# Nanobody variants against a HIT family protein

Target, a HIT family protein: MSGCVFCGIVAGEVPAFTVTDEPDGVAFLDTRPVFKGHVLVVPRTHLVTIADLPAETLPGYFRLVRRIAVAVQSGLGSGGTFVAMNNTVSQSVPHLHTHVVPRTKGDGLRGFFWPRTRYADDDEAKGFAERISAALA

Starting nanobody, numbered sequentially like the target: EVQLLESGGGEVQPGGSLRLSCAASGFTLSSYNMHWYRQAPGKQREWVSTIGSDGSAAYAESVKGRFTISRDNAKNTLYLQMSSLRAEDTAVYYCARRIFMVRAGSVWGQGTLVTVKP

A model of the two together, with the target as the first chain:
């Protein structure tokens, strides 16, 4: 897709530090990493959010994400990984990408879960659970 | 030295078929994920198909069901079997292998032109 930097990487037109380039997707380093070794995993087709992934491609795409998470931890000797994606909100490139970020105890990423809230009571929490459950297809 | 050489392009009628070949030298083709791309005049290069070292294959939506990627390990050659060709398939077709660990993108062949006549 014209104008998409990740499509450009998939097409070989935009240079990147590519970790792997496979039928299930392409993995490359983030140029502005949260921590060094931060990998982005993208599908080969221009899809925007997780809702756009066709059912038949889900297993292959997420197997690749899993393999990258394992490789980041074992290859870099990190203590673990943080795996996440932004869908629409905070998604700076509107081409689906999964972040795989190496983690070390005390590295400061705890702030990702900040701020926190509370439900007023069990009835409020039940209401959220019921609305989400009712919307499942 | 790593080299890729495409062949098999030509003129074809709508609905016709062609088989493109990509001869690899300087490396064992089956050890790598291999790709086909195409570029129509005045347009950006687009991905067409990928075959993994494990033999798995993926296709761009525009070519699914019409194109088949394959390889012959004994001949160290990659193929793209194209059928049900349409005018929008007119492009120069390139095979490619990714270069890792540097910012360089891929090893490319010179390309082979496919023209689907109106």

All structures and binding effects described here are computed predictions, not measurements.

## Trial 1: Phe100Gly

The binder's Phe100, in CDR3, rests against target Thr18, Val19 and Thr20. What happens when glycine replaces it?

Result: Predicted binding is far weaker, and the model cannot place the nanobody reliably. Removing the ring probably costs packing against this target strand and loosens the loop. The starting sequence remains the working design.

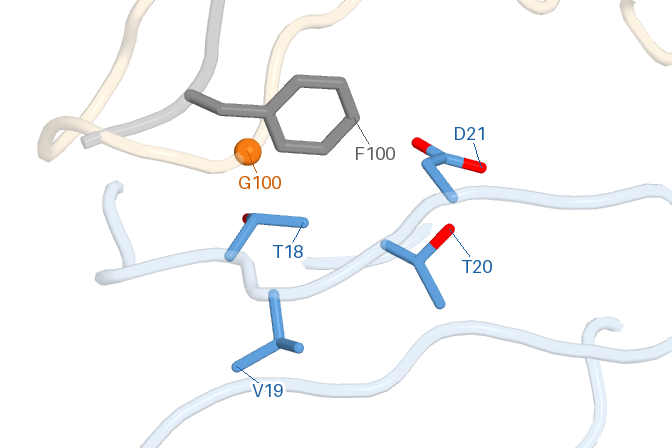
Phe100Gly beside target Thr18 to Asp21, with the old side chain gray, the new residue orange and target residues blue. Only one of the repeated predictions is pictured each time, with dashes for its possible hydrogen bonds; the description keeps to bonds found in a majority of the models.

## Trial 2: Asn33Pro

In CDR1, Asn33 hydrogen-bonds to the backbone of target Asp21 and touches Asp21 and Glu22. How does proline compare?

Result: The variant has much weaker predicted binding and no dependable pose. Proline cannot donate a hydrogen bond and may also distort CDR1. Asn33 stays.

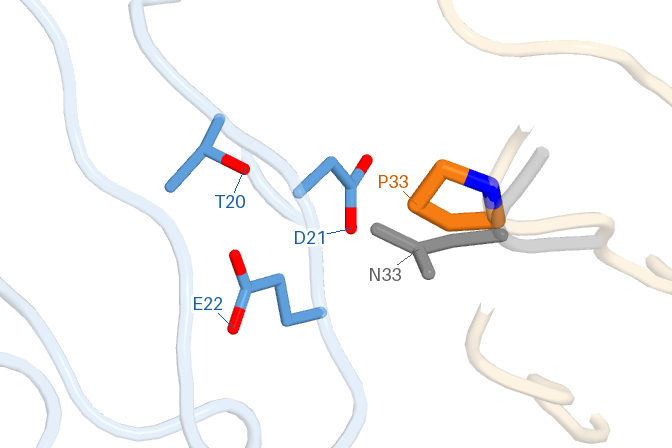
Asn33Pro with target Thr20, Asp21 and Glu22.

## Trial 3: Ala58Tyr

Ala58 in CDR2 sits against target Pro23. What does tyrosine do here?

Result: Binding is predicted to be far weaker, so alanine is retained. No trustworthy complex emerges, but a plausible reason is that the ring crowds a space suited to a methyl group.

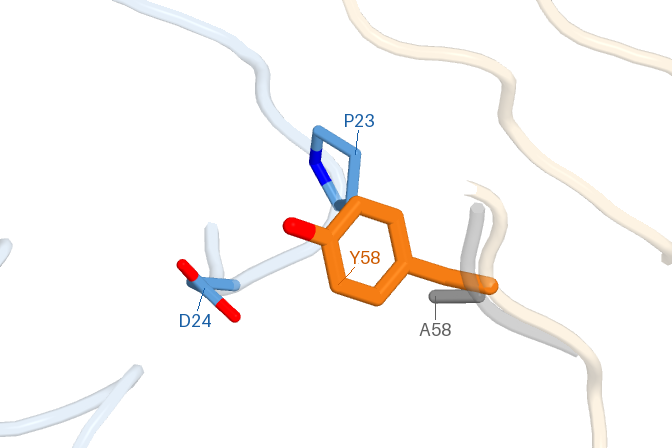
Ala58Tyr laid onto the earlier design's pose, near target Pro23 and Asp24.

## Trial 4: Ser106Phe

Ser106 in CDR3 makes no consistent contact with the target. What follows from substituting phenylalanine?

Result: Predicted binding is stronger, and this becomes the working design. The ring lies against target Ala11 and Gly12, whose small size probably lets it cover surface that serine cannot reach. Binder Trp47 also gains contact with target Thr45, and binder Arg98 hydrogen-bonds to the target's Val10 backbone, while binder Arg45 stops packing against target Glu13.

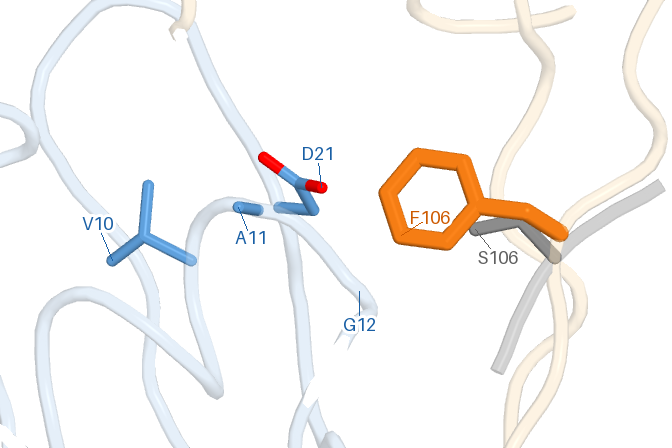
Ser106Phe with target Val10, Ala11, Gly12 and Asp21.

## Trial 5: Arg98Tyr

Arg98 in CDR3 forms a salt bridge with target Asp21 and hydrogen-bonds to target Thr18 and the backbone of Ile9 and Val10. How does tyrosine fare in its place?

Result: Computed binding is much weaker, with no reliable placement on the target. Tyrosine lacks arginine's positive charge and fan of hydrogen-bond donors, so it probably cannot sustain this network. Arg98 is kept.

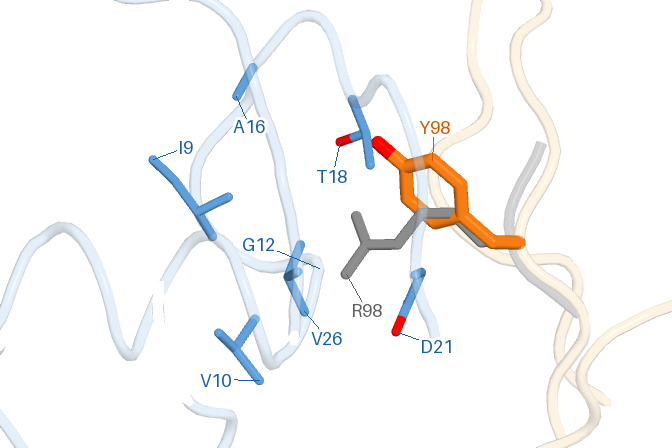
Arg98Tyr overlaid on the earlier design's pose, with target residues including Ile9, Val10, Thr18 and Asp21.

## Trial 6: Ile51Pro

Ile51 in CDR2 only grazes target Pro23. What is the effect of proline?

Result: Predicted binding is about the same, and Ile51 stays. Proline is just as peripheral, which may explain the tolerance. Binder Thr50 gains contact with target Glu22, while binder Tyr37 and Thr50 lose hydrogen bonds to target Arg44 and binder Trp47 leaves target Thr45.

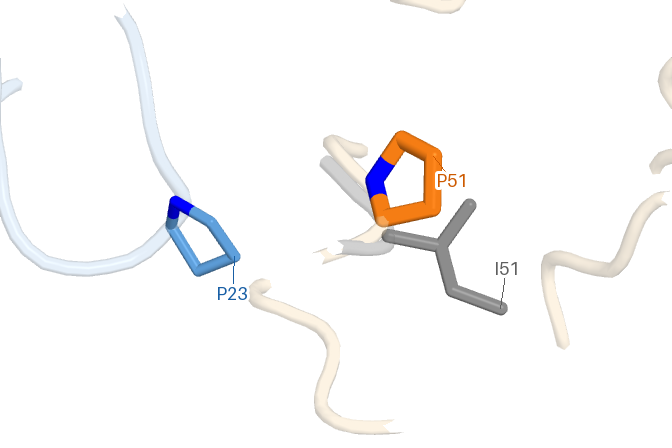
Ile51Pro next to target Pro23.

## Trial 7: Arg103Ile

Arg103 in CDR3 lies along target Pro15 and Phe17. What if it becomes isoleucine?

Result: The substitution gives weaker predicted binding and is set aside. Isoleucine still meets Pro15 but misses Phe17, suggesting that contact with this aromatic target residue matters.

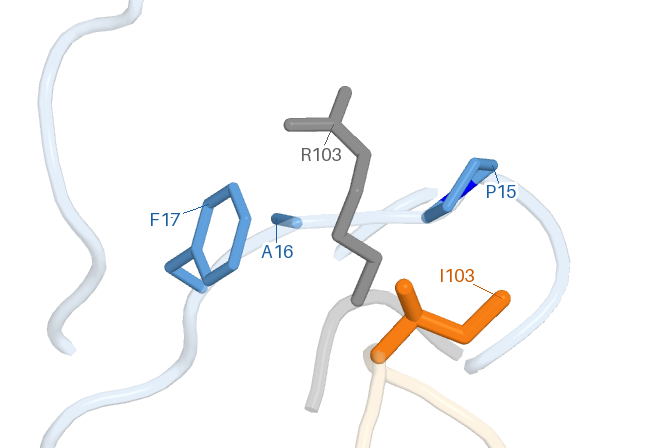
Arg103Ile with target Pro15, Ala16 and Phe17.

## Trial 8: Phe100Leu

In the working design, Phe100 spans the target strand from Thr18 to Asp21. How does leucine compare?

Result: Binding is predicted to be stronger, and Leu100 joins the working design. Leucine touches just Thr18 and Thr20 on that strand. Its smaller, branched side chain may settle against these threonines more comfortably than a rigid ring, though the contacts alone do not explain the gain.

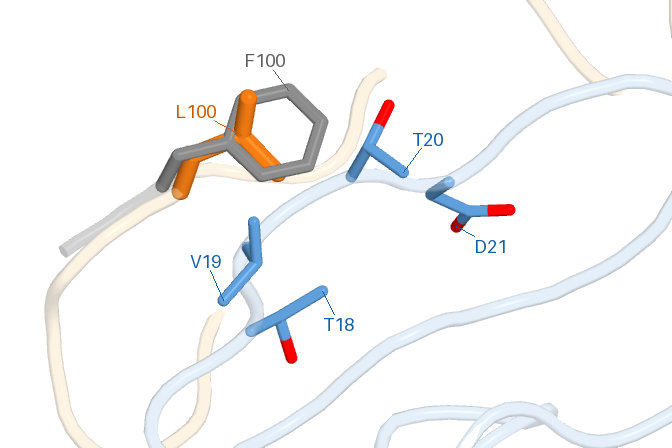
Phe100Leu beside target Thr18 to Asp21.

## Trial 9: Ala104Thr

Ala104 in CDR3 brushes target Pro15 and Ala16. What changes with threonine?

Result: Predicted binding hardly moves, so alanine remains. Threonine makes only glancing contact with target Ala16, and its extra hydroxyl and methyl groups appear to find little to engage.

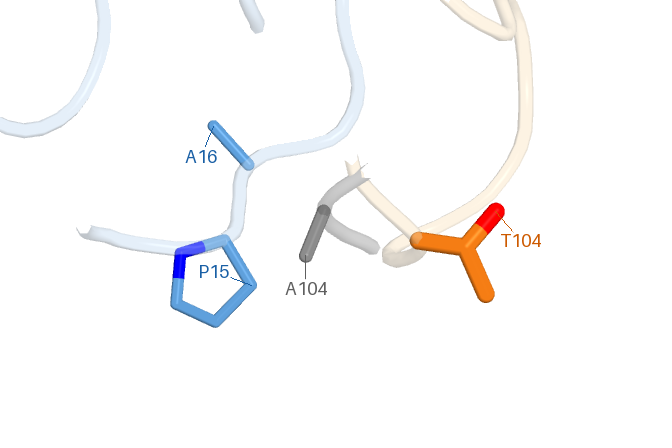
Ala104Thr near target Pro15 and Ala16.

## Trial 10: Gly52Met

Gly52 in CDR2 scarcely reaches target Pro23. What comes of introducing methionine?

Result: There is little change in predicted binding, and Gly52 stays. Methionine packs against target Glu22 and Pro23. However, binder Asn33 and His35 lose packing with target Asp21, as does binder Leu100 with target Thr20, so gains and losses may cancel.

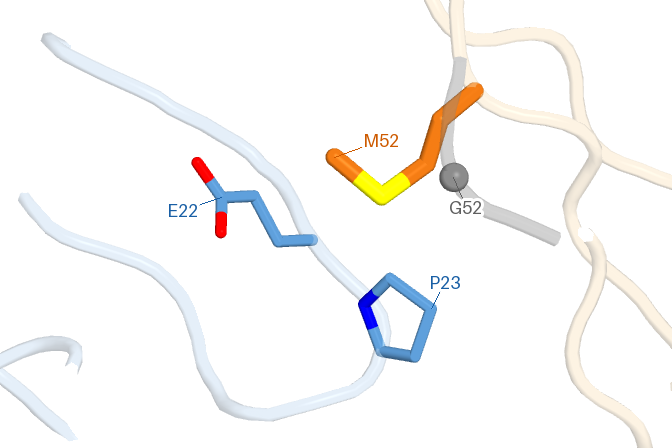
Gly52Met with target Glu22 and Pro23.

## Trial 11: Phe106Ile

The binder's Phe106 covers target Ala11 and Gly12. How does isoleucine perform there?

Result: Modelled binding is similar, and the working design keeps phenylalanine. Isoleucine holds only the Gly12 contact, and binder Arg98 comes near the like-charged target Arg44. A sizeable hydrophobic side chain seems sufficient here, whether aromatic or not.

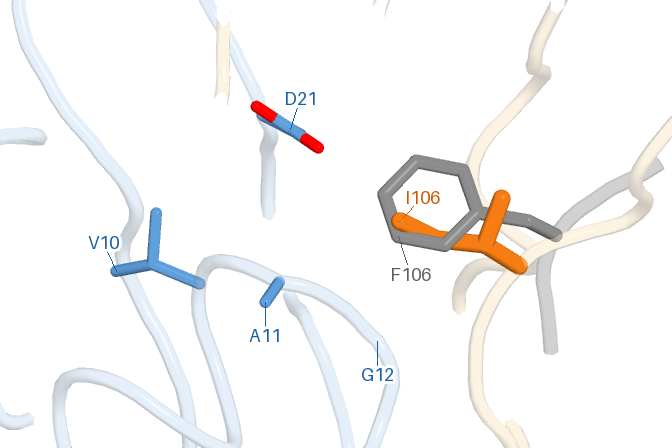
Phe106Ile with target Val10, Ala11, Gly12 and Asp21.

## Trial 12: Thr50Glu

Thr50 in CDR2 rests against target Pro23. What does glutamate do at this position?

Result: Predicted binding is far weaker, so Thr50 is retained. Glutamate touches target Glu22 and Pro23 and forms a salt bridge with target Arg44, but it also approaches the negative Asp21, which loses contact with binder His35. Charge repulsion probably outweighs the new ion pair.

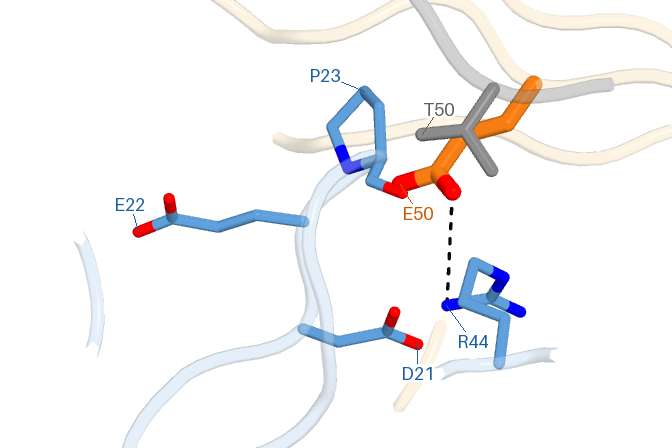
Thr50Glu among target Asp21, Glu22, Pro23 and Arg44.

## Trial 13: Leu100Trp

The binder's Leu100 contacts target Thr18 and Thr20. What happens with tryptophan?

Result: Much weaker binding is predicted, and leucine stays. Tryptophan spreads from target Thr18 to Asp21, but neighbouring binder Met101 loses its backbone hydrogen bond to Thr18. The bulky ring may prop the loop away from the strand even while touching more of it.

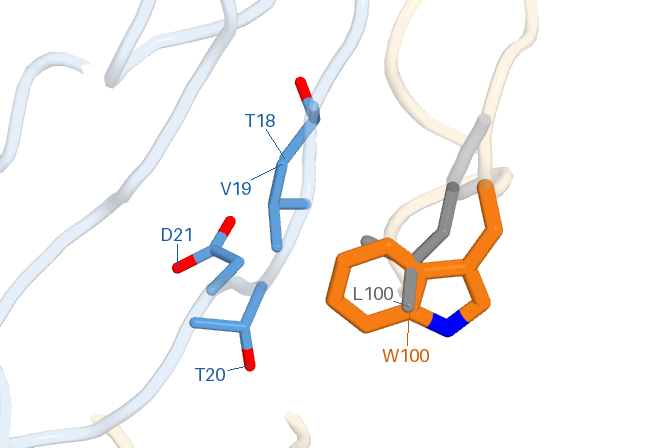
Leu100Trp beside target Thr18 to Asp21.

## Trial 14: Met101Val

Met101 in CDR3 makes a backbone-to-backbone hydrogen bond with target Thr18 and leans on target Val19. How does valine compare?

Result: Predicted binding becomes stronger, and Val101 is carried forward. The backbone bond persists, the Val19 contact disappears, and binder Arg103 gains contact with target Ala16. Valine is beta-branched and favors an extended backbone, so it may steady the loop for pairing with the target.

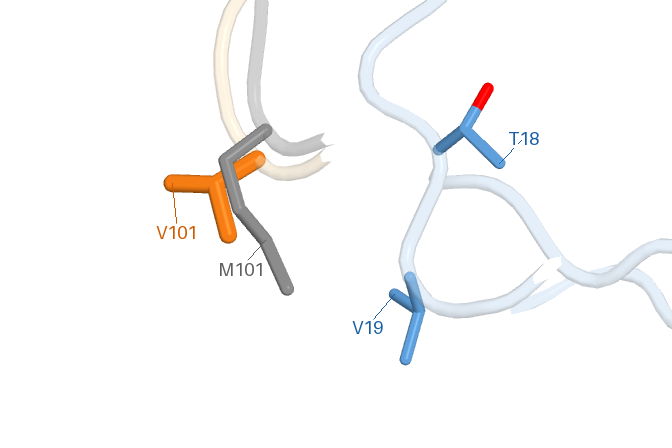
Met101Val with target Thr18 and Val19.

## Trial 15: Arg103Pro

The binder's Arg103 now touches target Pro15, Ala16 and Phe17. What if proline takes its place?

Result: Computed binding is roughly unchanged, so arginine remains. Proline keeps only Phe17, the target contact that isoleucine loses, suggesting that this packing matters more than charge, although the working design differs between those trials.

Other shifts may balance out. Binder Arg45 engages target Ala11 and Glu13, and binder Arg98 hydrogen-bonds to target Thr18. Meanwhile, binder Ala104 loses its backbone bond to target Ala16, and binder Phe106 leaves target Ala11.

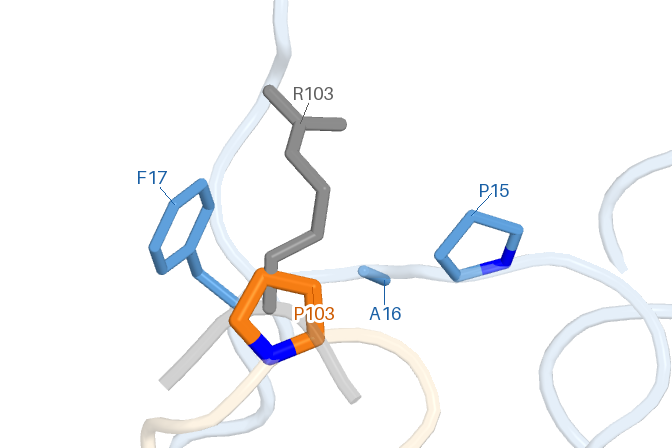
Arg103Pro with target Pro15, Ala16 and Phe17.

## Trial 16: Leu100Gly

With Val101 beside it, the binder's Leu100 still meets target Thr18 and Thr20. What does glycine do in this setting?

Result: Predicted binding is far weaker, and Leu100 is kept. Glycine makes no lasting target contact. Binder Arg103 and Ala104 lose interactions with target Ala16, and binder His35 leaves target Asp21. New contacts from binder Arg98 to target Thr18 and binder Val102 to target Phe17 do not compensate. The missing side chain probably helps seat the whole loop.

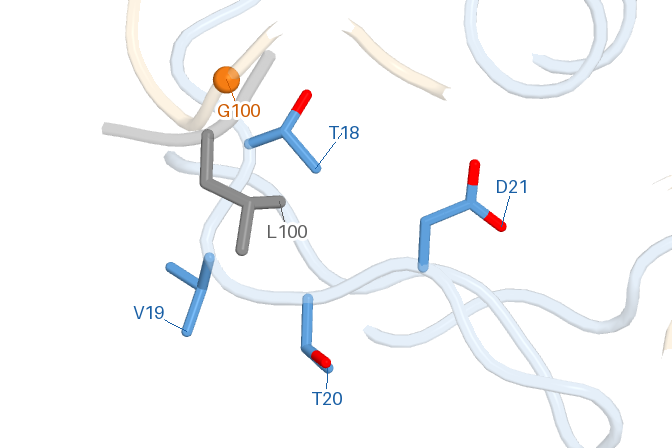
Leu100Gly beside target Thr18 to Asp21.

## Which design ranks highest?

The best design combines Phe100Leu, Met101Val and Ser106Phe. Its interface is confidently modelled, and its predicted binding is far stronger than that of the start.

Final nanobody: EVQLLESGGGEVQPGGSLRLSCAASGFTLSSYNMHWYRQAPGKQREWVSTIGSDGSAAYAESVKGRFTISRDNAKNTLYLQMSSLRAEDTAVYYCARRILVVRAGFVWGQGTLVTVKP

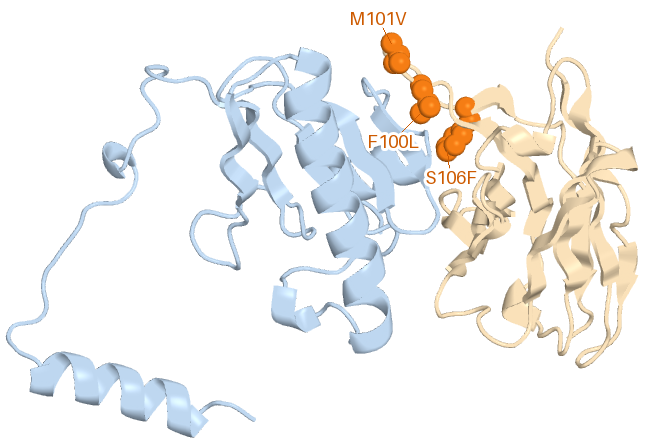
The whole final complex, with the target pale blue, the binder pale orange and side chains that differ from the start as orange spheres.

## What does this target want from a binder?

The predictions favor a CDR3 anchored by Arg98, which pairs with target Asp21 and bonds to the backbone of target Ile9 and Val10. Binder position 100 does best with a medium hydrophobic side chain: leucine beats phenylalanine, while glycine and tryptophan fare far worse. Valine is preferred to methionine at 101, where the backbone pairs with target Thr18. Position 103 appears to need contact with target Phe17, and 106 suits a sizeable hydrophobic residue over target Gly12.

Outside CDR3, the predictions favor keeping Asn33 against target Asp21, and the small, neutral Thr50 and Ala58 against target Pro23. Framework Tyr37 and Trp47 also contact the target, but their importance is untested, and the substitutions tried at binder positions 51, 52 and 104 make little difference. The predictions argue against proline at 33, a large ring at 58, giving up arginine at 98, and placing negative charge near target Asp21.